# Refining a nanobody against an MmcQ/YjbR family protein

The target is an MmcQ/YjbR family DNA-binding protein from Bradyrhizobium.

Target sequence: MSQARFRKIALSLPDAVEGAHRGHADFRVGTRIFATLGYPDADWGMVKLTPEQQAMVVEAEPEIFRPVPGGWGKGGSTNVRLAKADPATLRSALTMARDNITARPAKKAPVKNARAKKSS

Starting nanobody, numbered sequentially along the chain: EVQLVESGGGLVQPGRSLTLSCAASGFIYNIDAIGWYRQAPGKQRELVAAIIYDGTDYADSVKGRFTISRDNAKNSIYLQMNSLRPEDTALYYCARIQFMGSPDAADVWGQGTQVTVSS

A model of the two together, with the target as the first chain:
């Protein structure tokens, strides 16, 4: 089933483990959640993306990705329509989400891997 | 390592105001939310106020009296508590909230700051 595919891919990522909150499955590295299943209902998963990553995936695949309503969605949390998401798309989104909770901030501006950028 | 440090608690008379501060050290991802919780004696910990990116949420018992705000430059959040009442007496915690404002999803807690409202 579509939930099983999402779960398998999430758990294939380095150090990922399954937990739960409010009766919904979640996926964590340590204590930090990067994805969930069953919100808002069984047809959906959720991945914790940055707002920039969210804008990119929603533009590229609007039938698969939608922002979570409200402030969580404004912060980048993104619903994934499980019936529409192919494995490559799921792996890409889940990998971004997992990396977001393990990445260390380098600067105040949005994270970029570029030659040194000074403030001001 | 992310740490949250609360300050600003104390003993105050009813009707007075206090401002609580929560300073974050380490790094905080933009995809998380931060909020204030409180635990009164003999009660469960409850959410008081939260900032979730560009939105705010308040417990009904504090609406109109408490205001949460964020200063991104200082990596800090604040709780302005006006018109304090004896029932606001509690240990107040700052927390990073990972999803949907649920206490079960918080992964970083401060040590707490005591607010006591008594005449």

All structures and outcomes here are predictions rather than measurements, and real binding may differ.

## 1. D54W

The starting nanobody is the first template. Its Asp54, in CDR2, rests against target Lys74. What happens when tryptophan replaces this small acid?

Result: Computed binding goes down, and the mutant has no reliable placement on the target. The bulky ring may be hard to accommodate here.

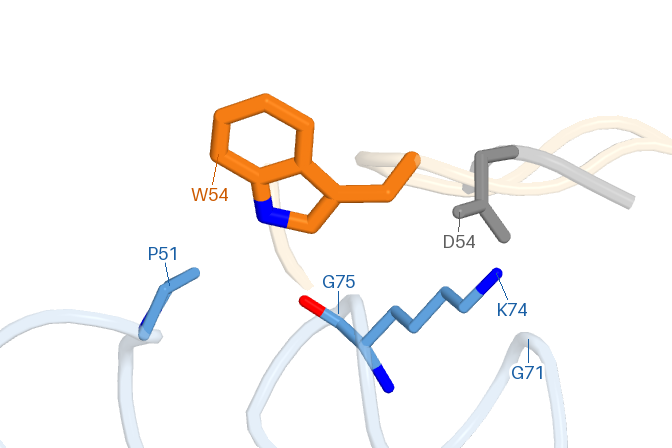
D54W near target Lys74 and Gly75, with the old side chain gray, the new one orange and target residues blue. These views use one predicted model apiece and draw its polar contacts as dashes; the text follows the consensus of the predictions, so the two can differ.

## 2. Y29S, I52N, D54R

Binder Tyr29, in CDR1, contacts target Arg32. In CDR2, Ile52 meets target Gly71 and Trp72, and Asp54 meets target Lys74. How do two polar residues and a charge reversal fare?

Result: The modelled interface deteriorates sharply, leaving no dependable pose. Lost aromatic and aliphatic packing is a plausible cause, though no substitution is tested alone.

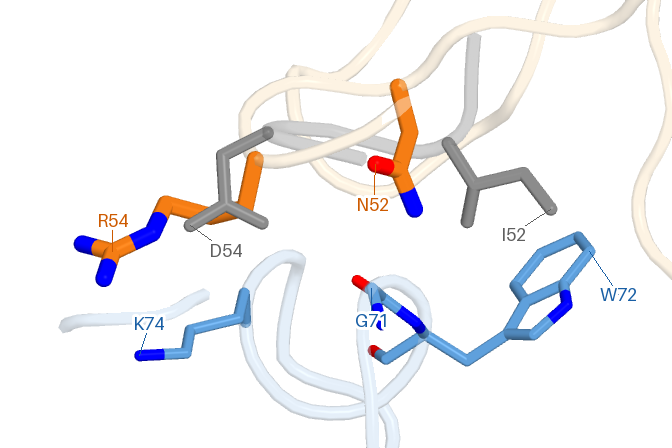
D54R and I52N, overlaid on the template's pose, near target Gly71, Trp72 and Lys74.

## 3. D54R, F99M

Binder Phe99, in CDR3, lies among target His21, Thr36, Tyr39 and Met46. What follows if it becomes methionine while binder Asp54, beside target Lys74, becomes arginine?

Result: Computed binding is about the same, and the template stays. Arg54 has no lasting contact, while Met99 touches target His21, Ile33 and Thr36. A flexible hydrophobic chain seems able to stand in for the ring, and the acid at 54 looks dispensable.

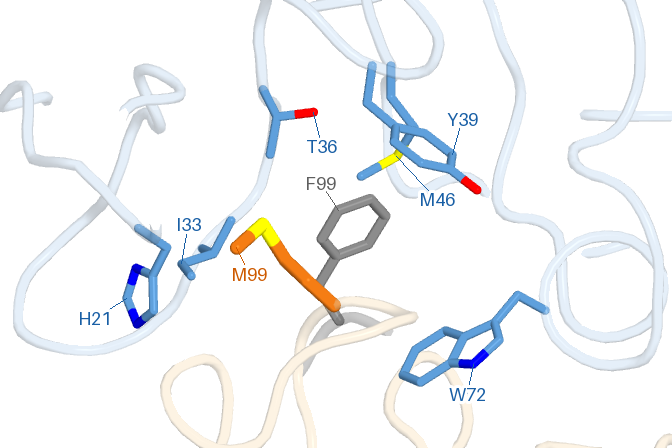
F99M among target His21, Ile33, Thr36, Tyr39 and Met46.

## 4. I52M, Y53F, S102D

Binder Ile52 touches target Gly71 and Trp72, and its neighbor Tyr53 lies against target Pro51, Lys74 and Gly75. Ser102, in CDR3, meets target Arg22. What comes of a longer chain, a ring without its hydroxyl and a new acid?

Result: Computed binding falls, and the pose is uncertain. An acid beside arginine could form a salt bridge, but any such gain may be outweighed by an altered fit in CDR2.

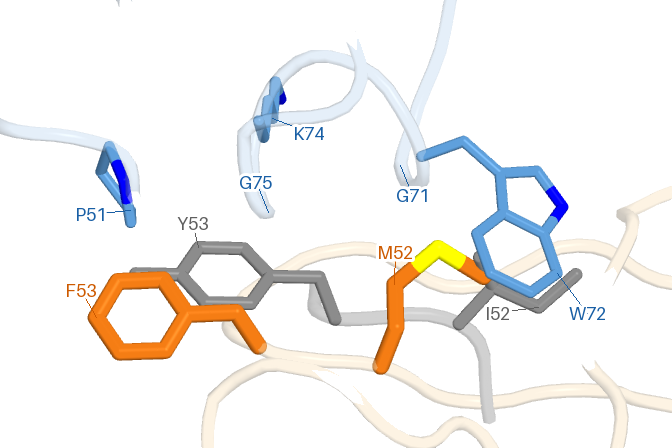
Y53F and I52M near target Pro51, Gly71, Trp72, Lys74 and Gly75.

## 5. I52L, Q98E, M100P

In CDR3, Gln98 hydrogen-bonds to the backbone of target Thr31 and Ile33, and Met100 contacts target Tyr39 and Trp72. How does changing both play out, along with binder Ile52 beside the same tryptophan?

Result: The modelled interface deteriorates, and no new contacts can be trusted. Glutamate lacks glutamine's side-chain hydrogen-bond donor, which may matter, although the other substitutions could contribute.

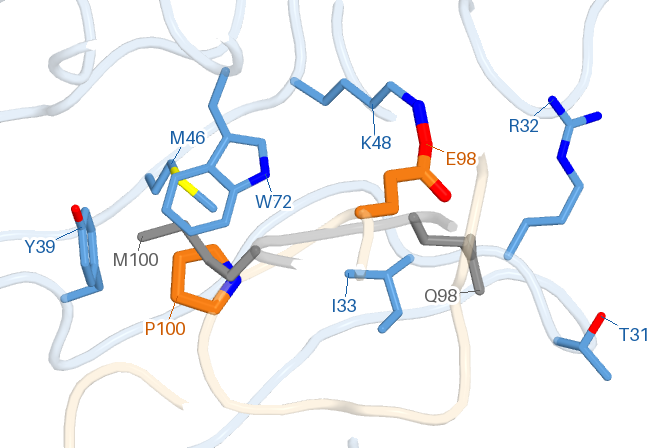
Q98E and M100P with target Thr31, Ile33, Tyr39 and Trp72.

## 6. F27H, Y29L, G101P

In CDR1, Phe27 has no consistent partner and Tyr29 leans on target Arg32. Gly101, in CDR3, only grazes target Trp72. Does replacing all three matter?

Result: Computed binding hardly moves, so the template is kept. His27 and Leu29 make no stable contacts, and Pro101 remains marginal. Binder Phe99 trades target His21 and Thr36 for Trp72, which binder Met100 releases, so gains and losses may cancel.

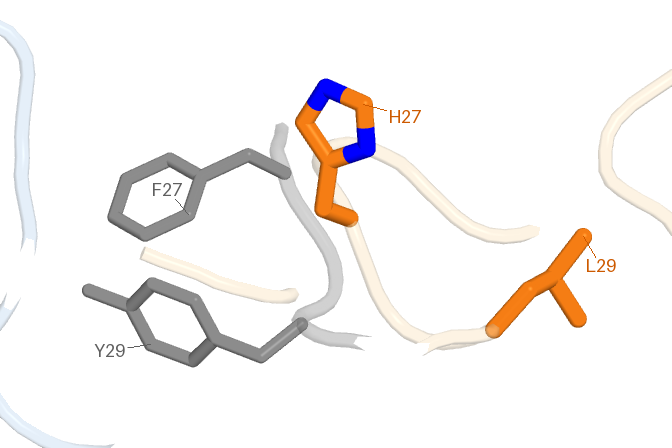
Y29L and F27H, with the template laid onto the mutant's pose.

## 7. D107Q

Binder Asp107, late in CDR3, only brushes target Thr31 and Arg32. What does a neutral amide do in its place?

Result: Computed binding drops, with no settled pose. Such faint contacts do not explain this. The charge might attract target Arg32 from a distance or help shape the binder's loop.

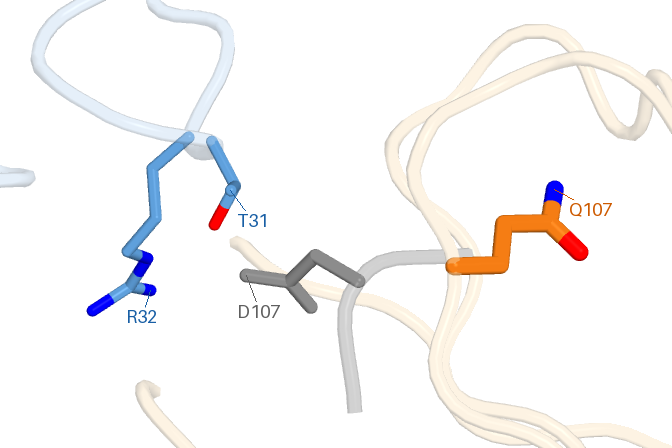
D107Q beside target Thr31 and Arg32.

## 8. I52S, Q98N

Binder Ile52 sits against target Gly71 and Trp72, while binder Gln98 reaches the backbone of target Thr31 and Ile33. What if both side chains are shortened?

Result: Computed binding goes down steeply, and the binder cannot be placed reliably. Serine probably offers the tryptophan too little nonpolar surface, and asparagine may fall short of the backbone.

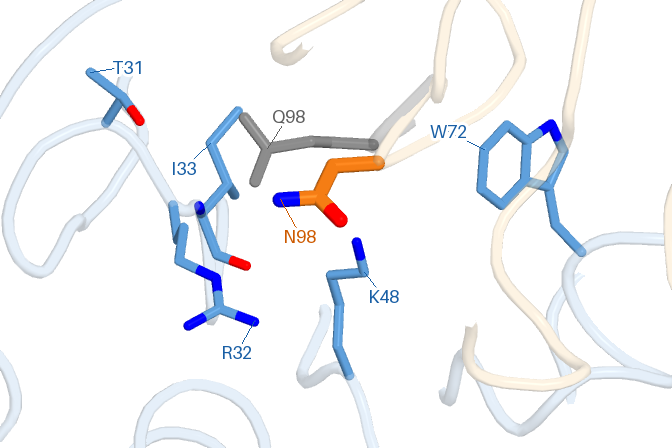
Q98N, overlaid on the template's pose, near target Thr31, Arg32 and Ile33.

## 9. I31E, D32H, A33Y

Along CDR1, Ile31 touches target Thr50, Asp32 forms a salt bridge with target Lys48, and Ala33 meets target Trp72. How does this stretch respond to an acid and two rings?

Result: The modelled interface deteriorates and its geometry becomes unclear. Tyrosine may crowd the tryptophan, or glutamate may suit the site at 31 poorly. The effects cannot be separated.

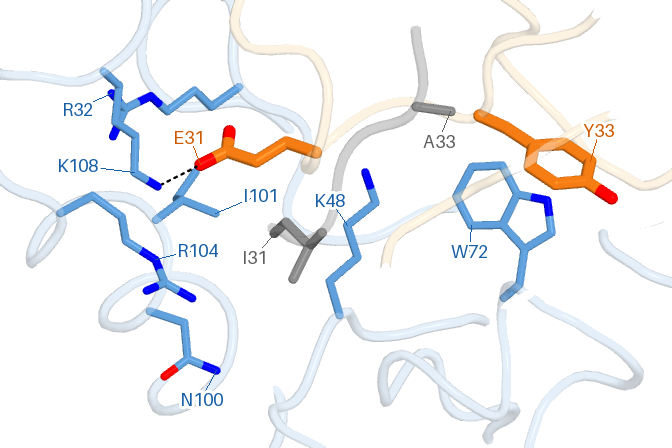
I31E and A33Y near target Lys48, Trp72 and Asn100.

## 10. F27W, A33D, D54E

Binder Phe27 has no regular contact, Ala33 faces target Trp72, and binder Asp54 adjoins target Lys74. What is the effect of a larger ring, a new acid and a longer acid?

Result: A large fall in computed binding follows, without a credible pose. Pressing a charge against the tryptophan is a likely cost, though A33D is not isolated.

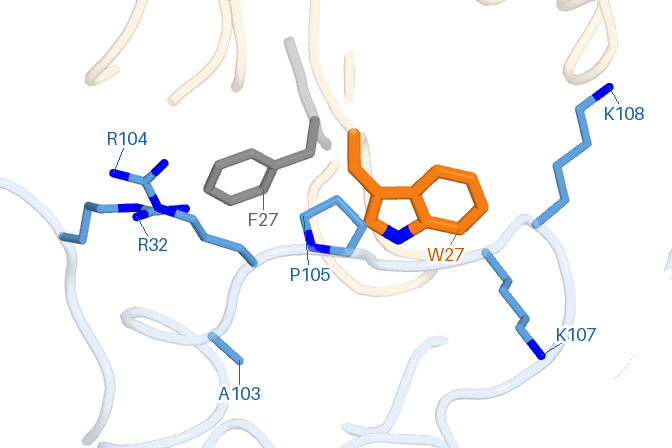
F27W, overlaid on the template's pose, near target Arg32, Arg104 and Pro105.

## 11. Y29S, I52N, Q98K

Binder Tyr29 and Gln98 both contact target Arg32, and binder Ile52 contacts target Gly71 and Trp72. What happens when lysine at 98 joins polar residues at 29 and 52?

Result: The modelled interface deteriorates severely, with no trustworthy placement. Y29S and I52N also appear in mutant 2 and may suffice for the loss. Lysine could add repulsion from target Arg32.

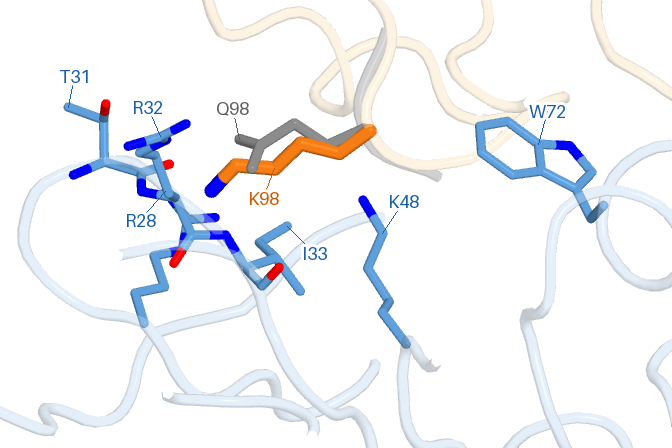
Q98K, overlaid on the template's pose, near target Arg28, Thr31, Arg32 and Lys48.

## 12. I31V, M100P

Binder Ile31 contacts target Thr50, and binder Met100 spans target Tyr39 and Trp72. How do more compact nonpolar residues fare?

Result: Computed binding goes up, and this mutant becomes the template. Val31 nestles against target Lys48, Leu49, Thr50 and Asn100. Binder Pro100 keeps methionine's partners and adds target Met46 and Val68.

Elsewhere, binder Tyr29 reaches target Thr102, binder Asp57 hydrogen-bonds to the backbone of target Gly71, and binder Asp104 forms a salt bridge with target Arg22. Binder Ile52 loses touch with Gly71. Compact side chains and a stiffer CDR3 may allow closer seating. Proline also appears in mutant 5, so it does not guarantee a gain.

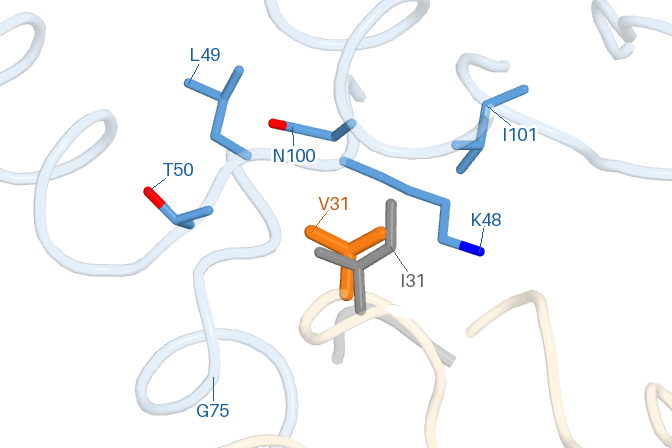
I31V among target Lys48, Leu49, Thr50 and Asn100.

## 13. D32Q, I97Q, A105G

In the new template, Asp32 forms salt bridges with target Arg32 and Lys48. In CDR3, Ile97 rests on target Trp72 and Ala105 skims target His21. What do two glutamines and a glycine bring?

Result: The modelled interface improves, and all three substitutions are carried forward. Gln32 gives up the salt bridges, Gln97 still meets the tryptophan, and the Gly105 backbone hydrogen-bonds to target His21.

Binder Arg96 no longer sits close to the like charge of target Arg32. That relief and the new bond may outweigh the losses, which include binder Val31's contact with target Leu49 and binder Gln98's hydrogen bond to target Arg32.

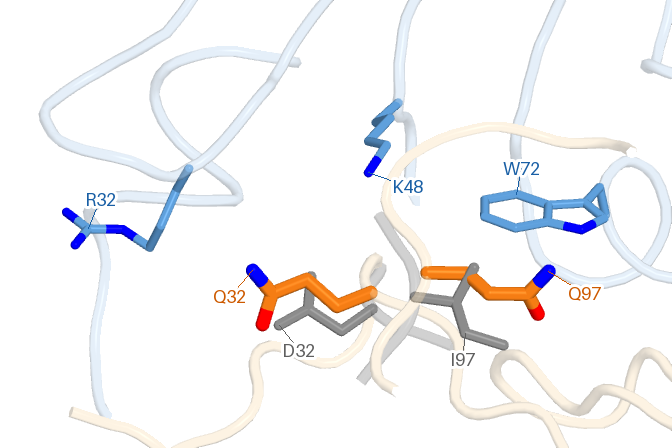
D32Q and I97Q with target Arg32, Lys48 and Trp72.

## 14. G101W

Binder Gly101 makes only glancing contact with target Trp72. What happens when the smallest residue becomes the largest?

Result: Computed binding rises, and Trp101 joins the template. Its ring lies against target His24, Thr36 and Tyr39, probably covering a partly aromatic surface that glycine leaves open.

Binder Tyr29 gains a hydrogen bond to the backbone of target Thr102, and binder Arg96 gains one to target Thr31. In exchange, binder Gln98 loses its bonds to target Ile33 and Lys48, and binder Asp104 stops resting against target Arg22.

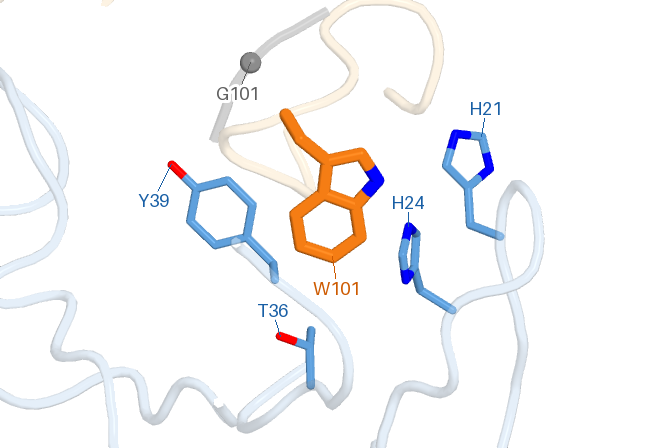
G101W with target His21, His24, Thr36 and Tyr39.

## 15. V31F, I52N, P100A

Binder Val31 now contacts target Lys48, Thr50 and Asn100, and binder Ile52 meets target Trp72 and Gly75. Binder Pro100 sits among target Tyr39, Met46, Val68 and Trp72. How do a ring, an amide and a methyl group compare?

Result: Computed binding plunges, no pose is reliable, and the template stands. Crowding at 31, lost nonpolar contact at 52 and a looser CDR3 are all possible causes.

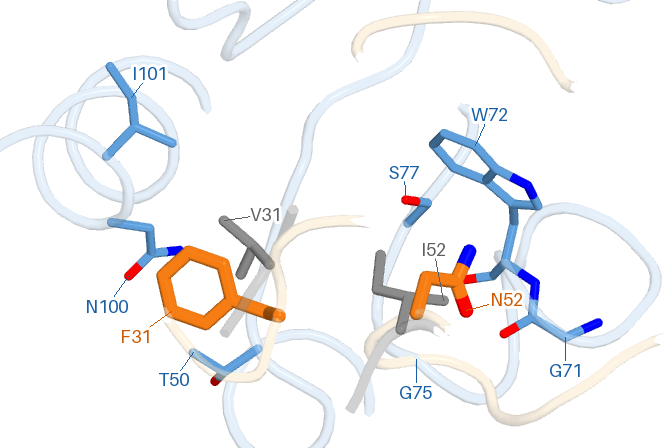
V31F and I52N, overlaid on the template's pose, near target Thr50, Trp72, Gly75 and Asn100.

## 16. Y29V, D107G

Binder Tyr29 now lies against target Arg32, Ile101, Thr102 and Arg104, and hydrogen-bonds to the Thr102 backbone. Binder Asp107 lightly touches target Thr31. What if both shrink?

Result: The modelled interface deteriorates greatly, with no clear pose, and neither substitution is kept. Valine probably cannot replace tyrosine's reach and hydroxyl, and mutant 7 suggests that removing Asp107 has its own cost.

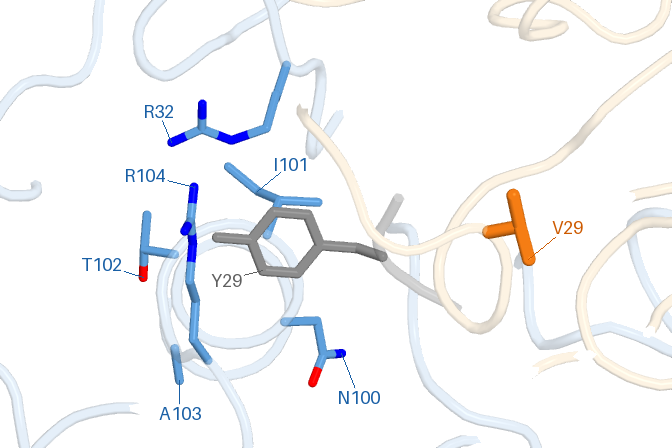
Y29V, overlaid on the template's pose, near target Arg32, Ile101, Thr102 and Arg104.

## What the predictions favor

The best design is mutant 14, carrying I31V, D32Q, I97Q, M100P, G101W and A105G. Its computed binding is far better than the starting nanobody's, although confidence in the modelled interface is only moderate.

Final sequence: EVQLVESGGGLVQPGRSLTLSCAASGFIYNVQAIGWYRQAPGKQRELVAAIIYDGTDYADSVKGRFTISRDNAKNSIYLQMNSLRPEDTALYYCARQQFPWSPDGADVWGQGTQVTVSS

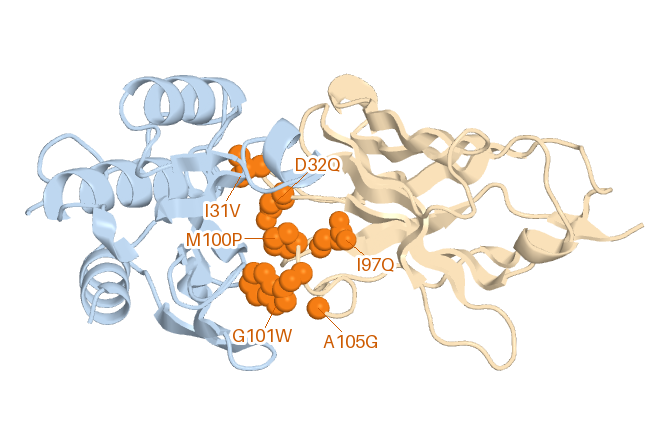
The final complex, with the target pale blue, the binder pale orange and side chains that differ from the start as orange spheres.

The predictions favor a hydrophobic run in CDR3. Phe99, Pro100 and Trp101 together cover the target surface around His21, His24, Thr36, Tyr39 and Met46. The large ring at 101 is the only gain traced to a single substitution, and methionine appears tolerable at 99. Polar binder residues flank this run, with Arg96 and Gln98 hydrogen-bonding to target Thr31, and Ser102 to target His21 and Arg22.

Target Trp72 is the other focus, surrounded by binder Ala33, Ile52, Gln97 and Pro100. The models favor a small residue at 33 and isoleucine at 52, supported by binder Tyr53 against target Pro51 and binder Asp57 at the target's Gly71 backbone. In CDR1, they favor compact valine at 31 and tyrosine at 29, although an earlier template tolerates leucine at 29. The salt bridges of binder Asp32 appear expendable.

The predictions argue against tryptophan at binder position 54 and against removing Asp107, despite its slight contact. They also disfavor replacing Ile52, especially with a polar residue, changing Gln98, putting bulk or charge at 33, and shrinking Tyr29 to serine or valine. These last cautions are less certain, because each comes from mutants with several substitutions.